# Fitting an antibody to a charged, helical surface

The site on this ABM domain-containing protein poses a problem of mixed chemistry. Lysines and glutamates lie among methionines, prolines and other nonpolar residues, along a helical stretch and the loop and strand beyond it. A binder must cover greasy surface without stranding charges away from water or a partner.

Target sequence: MTYTGPSISLHVHITIDPSNVEKFLEALKPGYEGVIAEPENTYFEVFHNPENPGEFKFVENWNGTKEWFMNVQMKKPYYEPYLAITEPMFIKERTFEIWGRMPGKEWVSVKETN

Starting antibody Fv: VH: EVQLVESGGGLVQPGGSLRLSCAASGYIFSLSAIHWVRQAPGKGLEWIGGILLFDGDTIFSPKFKGRFTISADTSKNTAYLQMNSLRAEDTAVYYCARSVHFPAFYYWGQGTLVTVSS VL: DIQMTQSPSSLSASVGDRVTITCRASSSDSDYVVHWYQQKPGKAPKLLIYSNDYLESGVPSRFSGSRSGTDFTLTISSLQPEDFATYYCQQFDVETDVVTFGQGTKVEIK

A model of the two together, with the target as the first chain:
């Protein structure tokens, strides 16, 4: 019932030409839906930079190790169409980082809001 | 625009060695991979292997493992195919190709011919 | 390794014909996808369809792909003179990290 194994947070940074924002989000949608349907995904949020409209950040939390994410989750087929459509839009190389989430719930606070 | 250019092909004797180069230009992201695919005259496409430019990890067809090696110089955006103990059946056009995530080959070079003949 | 069997090995057709080329996978795993390439003599292959049914940029809409079980299909709805070429399917086996191409289908003018 409660997951007690390793947990990670993936932080992705993307920069595209602002003219492609709508097309980018349309291409992202099927991949996003695939990801949030995975039982191991516990959080997925897309952020934008209001001062730079083509700049996005994803924060994704996963119940698994870095090794599991790279060898199992990253092999899901729904990533390919998203990447094939959006990679030509990037105006600089995307970056991502993988962080270990602190164990337990001591350092996490989530509040439900309207 | 992404461009791939192979070089280093030519005539080589059986038992010999040859190194092919695949120079990539345009926007090349370090998380993509370069693959080698060959085609013998009148035959189909045959995948040899690929290398991830970020860290040099390779994947290989079991058929070529041990005789061929793949390496990269990320400072030059260039991948290499080292071919050893060449045989007549290795005569082919050798292509390099780029994938985005899975090995699906969105960009191809023009190919370089390797002829193994005495 | 997933084995791919492409059929037919060749076909003759006229301009305007509907053409269908099939690749059959040896595994029924629903996560497998197939990519399709066109190759003209003396040229490098060109990607047409990726991930079963996504049309690559600049490829005419008369090309389409589909999957039914272990059968993956490339269809040209109305063959044009520039479509006479050899077509290949290709897949990647995530379990073994091995790429496999089909044997090819030569489409010739009747």
């Amino acid at each position: 019932m409660t997951y007690t194994g390793p947990s990670i947070s993936l932080h992705v940074h993307i920069t595209i030409d602002p003219s492609n924002v709508e097309k980018f989000l349309e291409a992202l949608k099927p991949g996003y839906e695939g990801v949030i349907a995975e039982p191991e995904n516990t959080y997925f949020e897309v952020f934008h930079n209001p001062e730079n409209p083509g700049e996005f950040k994803f924060v994704e939390n996963w119940n698994g190790t870095k090794e599991w994410f790279m060898n199992v989750q990253m092999k899901k087929p729904y990533y390919e169409p998203y990447l094939a459509i959006t990679e030509p839009m990037f105006i600089k190389e995307r970056t991502f980082e993988i962080w270990g989430r602190m164990p337990g719930k001591e350092w996490v606070s989530v509040k439900e809001t309207n | 625009e992404v461009q791939l250019v192979e070089s280093g092909g030519g005539l080589v004797q059986p038992g010999g060695s040859l190194r092919l180069s695949c120079a990539a230009s345009g926007y090349i992201f370090s998380l993509s991979a370069i693959h080698w695919v060959r085609q013998a005259p009148g035959k189909g496409l045959e995948w040899i292997g690929g290398i991830l430019l970020f860290d040099g990890d390779t994947i290989f067809s079991p058929k070529f493992k041990g005789r061929f090696t793949i390496s990269a110089d990320t400072s030059k955006n260039t991948a290499y195919l080292q071919m050893n103990s060449l045989r007549a059946e290795d005569t082919a056009v050798y292509y390099c190709a780029r994938s985005v995530h899975f090995p699906a080959f969105y960009y191809w070079g023009q190919g370089t011919l390797v002829t193994v003949s005495s | 390794d997933i084995q791919m069997t492409q059929s037919p090995s060749s076909l003759s057709a006229s301009v305007g014909d509907r053409v269908t080329i099939t690749c059959r996978a040896s595994s029924s795993d629903s996560d497998y996808v197939v990519h399709w390439y066109q190759q003209k003599p003396g040229k490098a292959p060109k990607l047409l369809i990726y991930s079963n049914d996504y049309l690559e940029s600049g490829v005419p809409s008369r090309f389409s792909g589909s999957r039914s079980g272990t059968d993956f299909t490339l269809t040209i709805s109305s063959l044009q003179p520039e479509d006479f070429a050899t077509y290949y399917c290709q897949q990647f086996d995530v379990e073994t990290d091995v790429v496999t191409f089909g044997q090819g289908t030569k489409v010739e003018i009747k």

All structures and changes in binding here are computed, not measured. Binder residues carry H: or L: for the heavy or light chain, target residues have no prefix, and numbering is sequential along each chain. Each design modifies the baseline, the best design so far.

## CDR-H3 and the light-chain flank

Design 1 makes the substitution H:F102->L in CDR-H3. The phenylalanine lies against K75, K76, P77 and E80, and its backbone hydrogen-bonds to E80. Once assessed, the binder is predicted to far outperform the baseline, and replaces it. Leucine keeps the backbone bond but packs only against K75. Touching more residues is evidently no guarantee of fit, and the ring may be too bulky here.

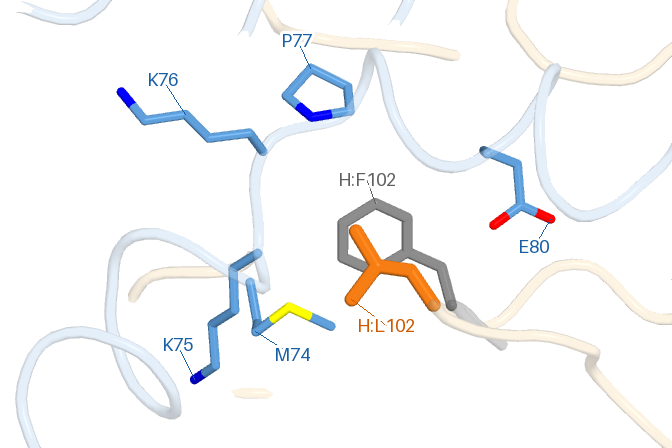
H:F102->L beside M74, K75, K76, P77 and E80, with the old side chain gray, the new one orange and the target's residues blue. These views use one predicted model apiece and draw its polar contacts as dashes; some don't hold up in repeat predictions, and the text doesn't count them.

Design 2 tries L:V94->W in CDR-L3, where valine rests against K75. With this substitution the modelled interaction is undermined, so valine stays. Tryptophan reaches only the same lysine, suggesting extra bulk with nothing more to grip.

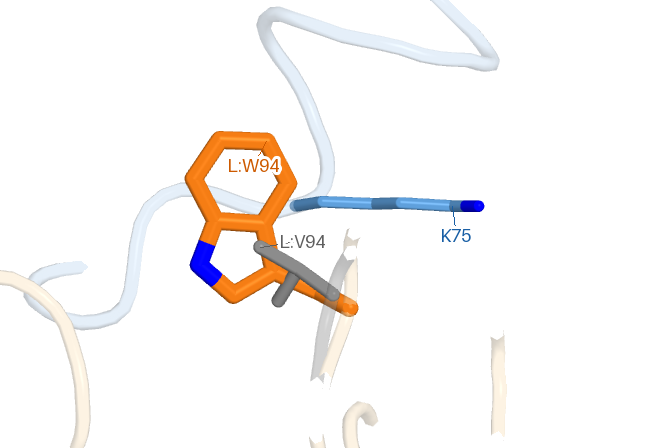
L:V94->W beside K75.

Design 3 introduces L:Y54->L in CDR-L2, whose tyrosine covers P81. In summary, the prediction is a setback, and tyrosine stays. Leucine still meets P81, but the backbone bond from H:L102 to E80 disappears. Aromatic faces stack well on proline rings, and this pairing may help seat the neighbouring loops.

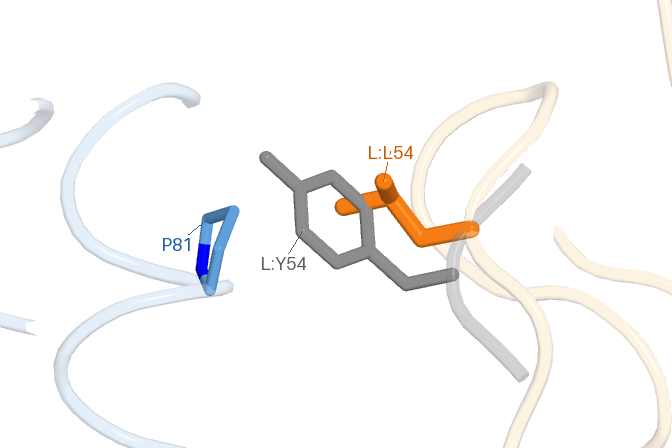
L:Y54->L beside P81.

## The heavy-chain loops, from E80 to F96

Design 4 combines H:F54->Y, at a CDR-H2 position without lasting contact, with H:L102->F, replacing the leucine beside K75 and E80. The binder is predicted to fall far below the baseline and is dropped. H:Y54 finds no steady partner, and H:F102 regains its earlier contacts. Meanwhile H:S30 loses its backbone bond to E93, and H:L31 leaves F96. Design 1 points to the restored phenylalanine as the likely cause, though the tyrosine may contribute.

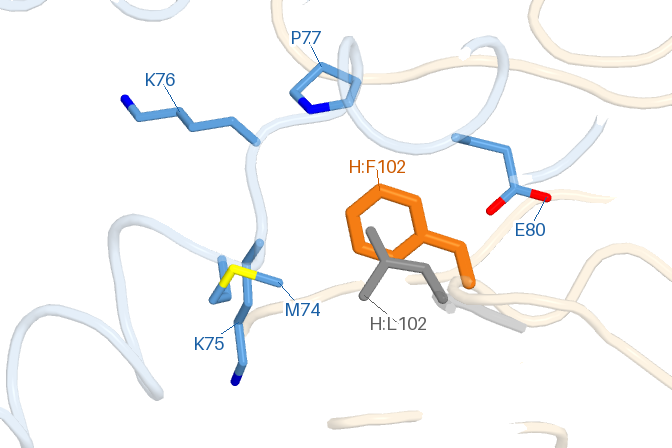
H:L102->F beside M74, K75, K76, P77 and E80.

Design 5 pairs H:L31->E in CDR-H1 with H:Y106->K in CDR-H3. The leucine touches F96, while the tyrosine hydrogen-bonds to E80 and lies over E80 and A84. Together they severely undermine the predicted interaction, and neither is kept. The model cannot place this binder reliably, so its contacts are unknown. Putting charges where uncharged side chains packed is a plausible cost.

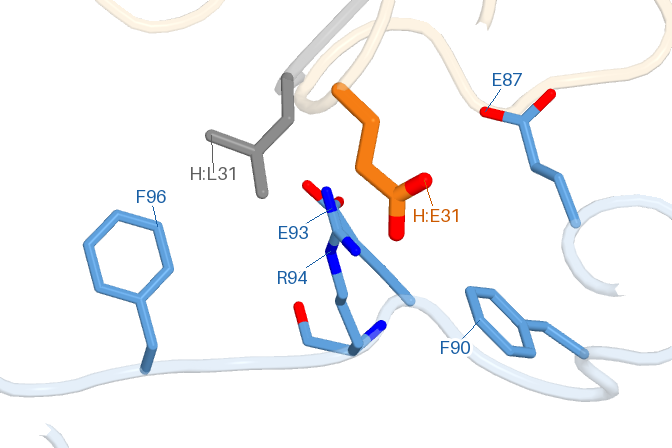
H:L31->E, with the variant laid onto the earlier pose near E87, F90, E93, R94 and F96.

Design 6 makes H:Y27->N, H:L31->F, H:S32->T and H:L102->Q. In the baseline, H:Y27 meets K92 and bonds to the E93 backbone, H:L31 touches F96, H:S32 grazes E87, and H:L102 engages K75 and E80. The computed result is a large setback, and the baseline stands. H:N27 only brushes F90, H:F31 retains F96, and H:T32 has no stable partner. H:Q102 keeps the E80 bond but trades packing on K75 for a bond to its backbone, while H:H101 gains Y79. Lost nonpolar packing may outweigh these gains, but no substitution is isolated.

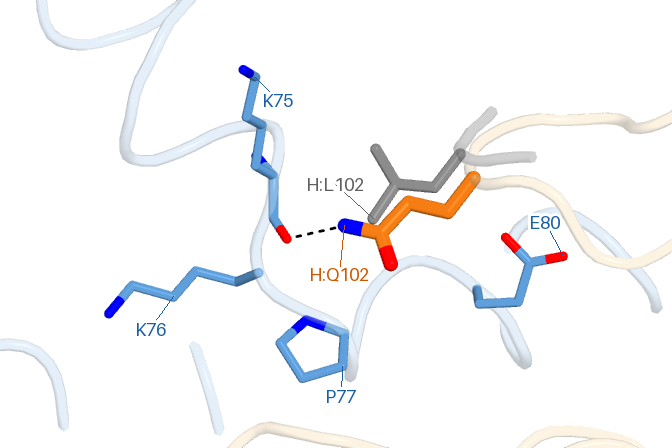
H:L102->Q beside K75, K76, P77 and E80.

Design 7 makes H:Y27->F, removing the hydroxyl from the tyrosine at K92 and E93. The binder is expected to perform like the baseline, which is retained. H:F27 makes no lasting contact, H:F29 leaves E93 and H:L31 leaves F96, but H:I28 takes over at K92. CDR-H1 seems able to compensate by rearranging.

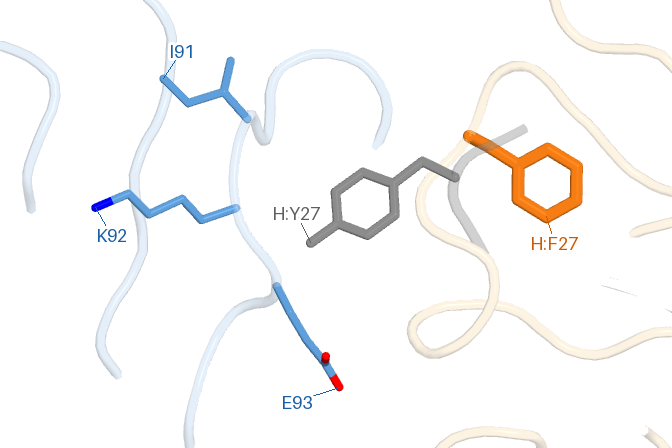
H:Y27->F near I91, K92 and E93.

Design 8 tries H:R98->Y in CDR-H3, where arginine forms a salt bridge with E87. The predicted interaction is essentially undisturbed, and arginine stays. Tyrosine has no steady partner. H:Y27 now covers E87, H:F29 shifts from F90 and E93 to A84 and P88, and H:S30 loses its backbone bond to E93. The new packing may compensate, or the bridge may be worth little because water competes for both charges.

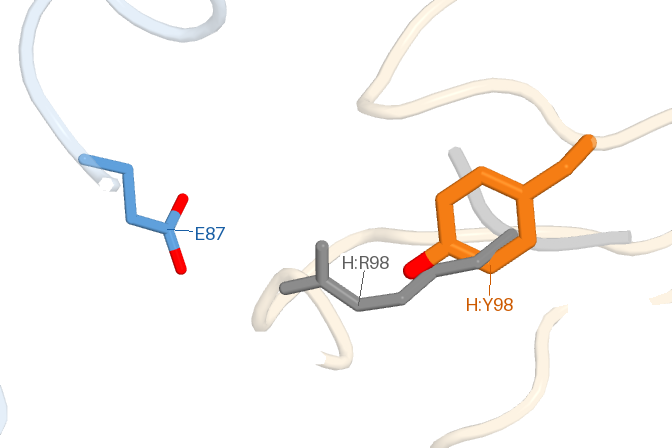
H:R98->Y near E87.

## CDR-H2 and the surrounding loops

Design 9 combines H:I28->R in CDR-H1 with H:D55->F in CDR-H2. Neither old residue touches the target consistently. The prediction is an improvement, and this becomes the baseline. H:R28 merely grazes K92, whereas H:F55 settles against M74 and K75, and its neighbour H:F54 now reaches M70, M74 and F96. In exchange, H:F29 leaves E87, H:L31 leaves F96, and H:H101 stops packing against M74. Burying the methionine-rich patch under aromatic rings is the likelier explanation, though this design cannot separate the substitutions.

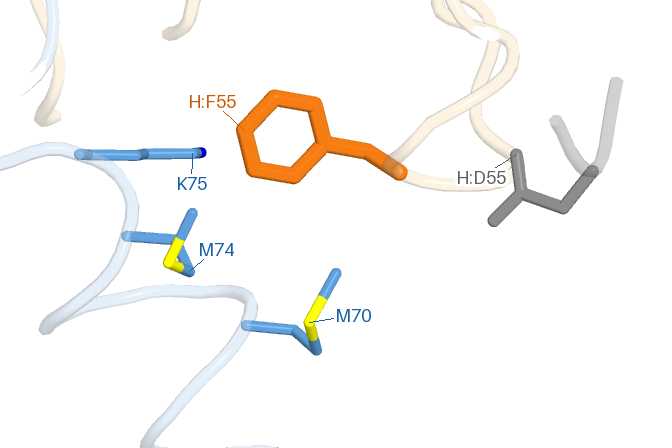
H:D55->F near M70, M74 and K75, with the old binder laid onto the new pose.

Design 10 makes H:L31->Q and H:A104->V. The leucine now lies against E93, and the alanine skims E80. The binder is predicted to match the baseline, so the pair is not adopted. Glutamine keeps E93 and bonds to the R94 backbone, and valine packs against E80. H:R28 gains I91, H:L102 adds packing on E80, and L:V33 gains P77. However, H:F54 withdraws from M70 and M74, which may cancel the benefit.

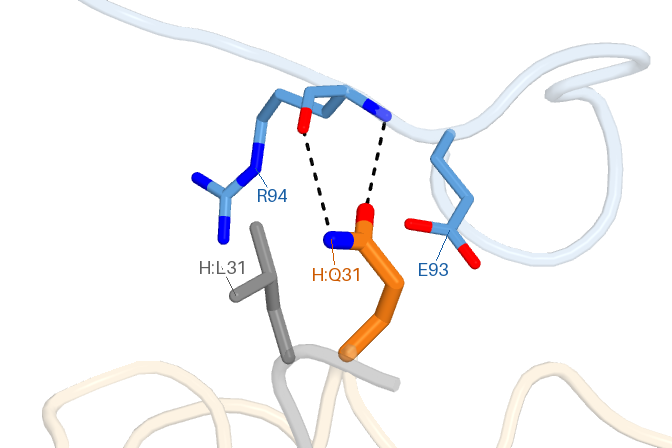
H:L31->Q beside E93 and R94.

Design 11 brings together H:L102->N, L:S51->F, L:Y54->I and L:V94->P. The leucine and valine both touch K75, with the leucine also bonded to E80. The serine brushes E80 and P81, and the tyrosine covers P81. These changes greatly weaken the modelled interaction and are discarded. No trustworthy pose emerges to explain why, although losing the ring over P81 echoes design 3.

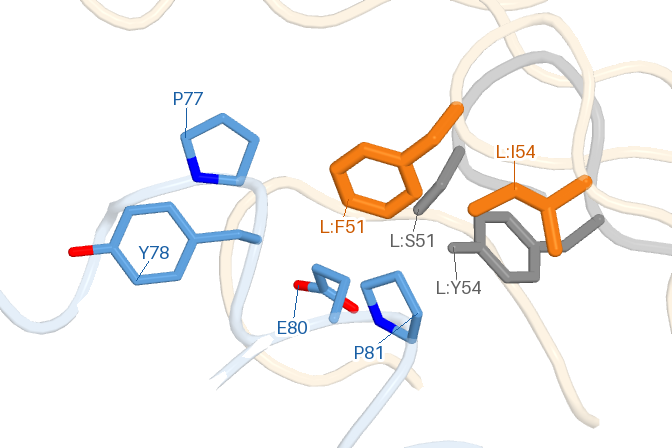
L:S51->F and L:Y54->I near P77, Y78, E80 and P81.

Design 12 makes H:F55->A and H:R98->H, replacing the ring on M74 and K75 and the arginine paired with E87. The computed outcome is a large setback, leaving the baseline in place. Neither new residue holds a contact, and H:F54 loses M70, M74 and F96, although L:V33 gains P77. Since design 8 tolerates losing the salt bridge, the missing ring is the stronger suspect. H:F55 may also hold its neighbour in position.

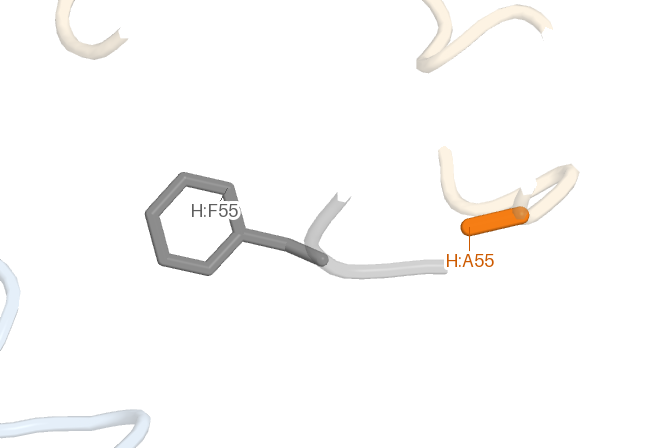
H:F55->A, with the old binder laid onto the new pose.

## The L83 to E87 helix face and the E93 loop

Design 13 revisits H:L31->Q and H:A104->V, adding H:A33->G and H:V100->I. Beforehand, H:L31 touches E93, H:A104 grazes E80, H:A33 has no steady partner, and H:V100 rests on L83 and E87. The binder is predicted to outperform the baseline and takes its place. H:I100 extends its packing to A84, and H:Q31 hydrogen-bonds to E93 and the R94 backbone. H:V104 meets E80, L:V33 gains P77, and H:F54 keeps its methionines. Comparison with design 10 implicates the added substitutions, alone or with the others: isoleucine may fill the helix face better, or glycine may let CDR-H1 settle.

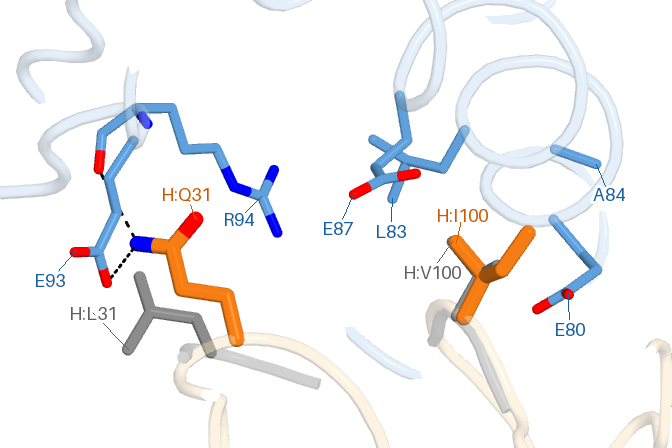
H:V100->I and H:L31->Q among E80, L83, A84, E87, E93 and R94.

Design 14 makes H:R28->G, H:D57->Y, H:R98->K and L:S51->L. By now H:R28 lies along I91, K92 and E93 and bonds to the I91 backbone. H:D57 brushes N71 and K75, H:R98 pairs with E87, and L:S51 skims E80 and P81. With these substitutions the predicted interaction is undermined, and none is kept. Glycine only grazes E93, tyrosine lightly touches M70 and K75, lysine preserves the salt bridge, and leucine packs against E80 and P81. Contacts appear elsewhere with R94, E87 and M70, but H:I100 loses A84, and L:D31 and L:V33 leave P77. A looser CDR-H1 or a displaced light chain could be responsible.

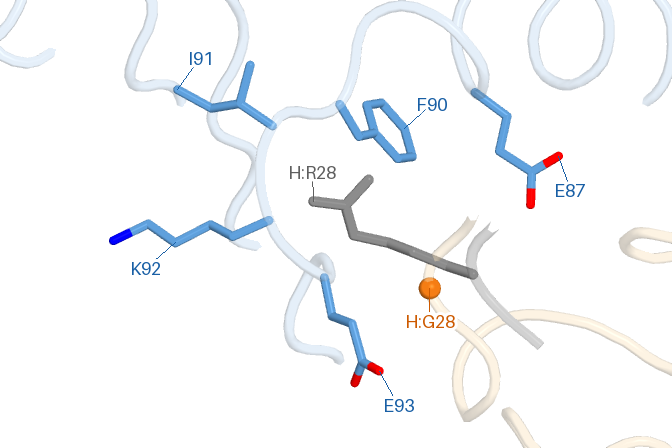
H:R28->G near E87, F90, I91, K92 and E93.

Design 15 makes H:R28->I alone, restoring the starting residue where arginine lies along I91, K92 and E93. The prediction is a neutral change, and arginine stays. Isoleucine keeps K92 and E93 but loses I91, and H:I100 slips off A84. Arginine's charge and hydrogen bond thus appear dispensable, which supports H:F55 as the main contributor in design 9.

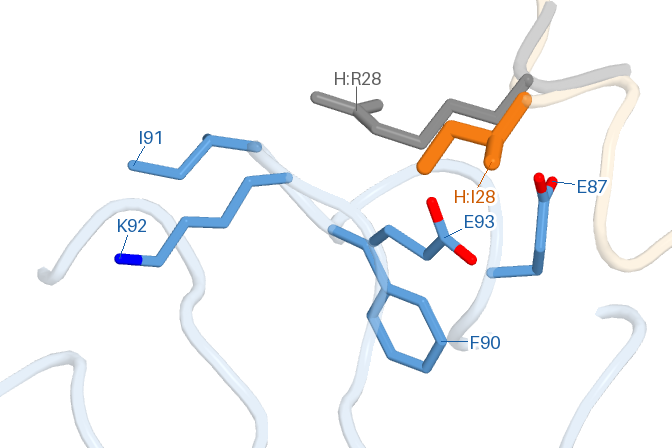
H:R28->I near E87, F90, I91, K92 and E93.

## The whole interface

The best design overall is design 13, predicted to bind far better than the start, with a confidently modelled interface. It carries H:I28->R, H:L31->Q, H:A33->G, H:D55->F, H:V100->I, H:F102->L and H:A104->V, with the light chain unchanged.

Final sequence: VH: EVQLVESGGGLVQPGGSLRLSCAASGYRFSQSGIHWVRQAPGKGLEWIGGILLFFGDTIFSPKFKGRFTISADTSKNTAYLQMNSLRAEDTAVYYCARSIHLPVFYYWGQGTLVTVSS VL: DIQMTQSPSSLSASVGDRVTITCRASSSDSDYVVHWYQQKPGKAPKLLIYSNDYLESGVPSRFSGSRSGTDFTLTISSLQPEDFATYYCQQFDVETDVVTFGQGTKVEIK

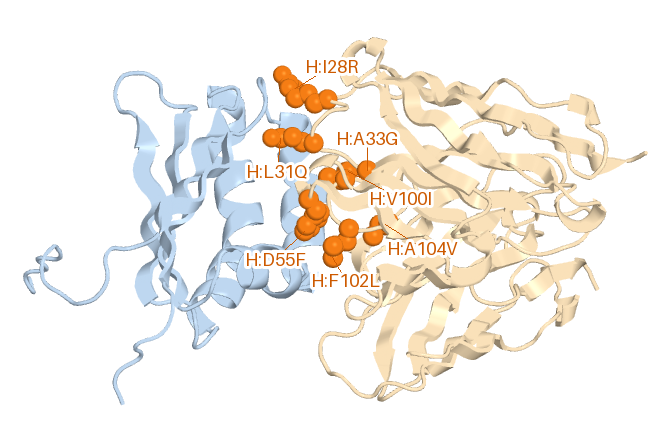
The final complex, with the target pale blue, the binder pale orange and side chains that differ from the start as orange spheres.

The predictions favor well-sized nonpolar side chains on this target, with polar partners alongside. The clearest preferences are leucine at H:102 against K75 and tyrosine at L:54 over P81. Combined substitutions also support phenylalanines at H:54 and H:55 over the M70, M74 and F96 patch, and more tentatively branched residues at H:100 and H:104 and glutamine at H:31 near E93. H:Y106 at E80 and L:D97 at K75 persist, though neither is tested alone, while H:27, H:28 and H:98 tolerate some change.

The predictions disfavor large rings at H:102 or L:94 and an aliphatic residue at L:54. They also disfavor combinations that strip the ring from H:55, make H:102 polar, or put charges at H:31 and H:106.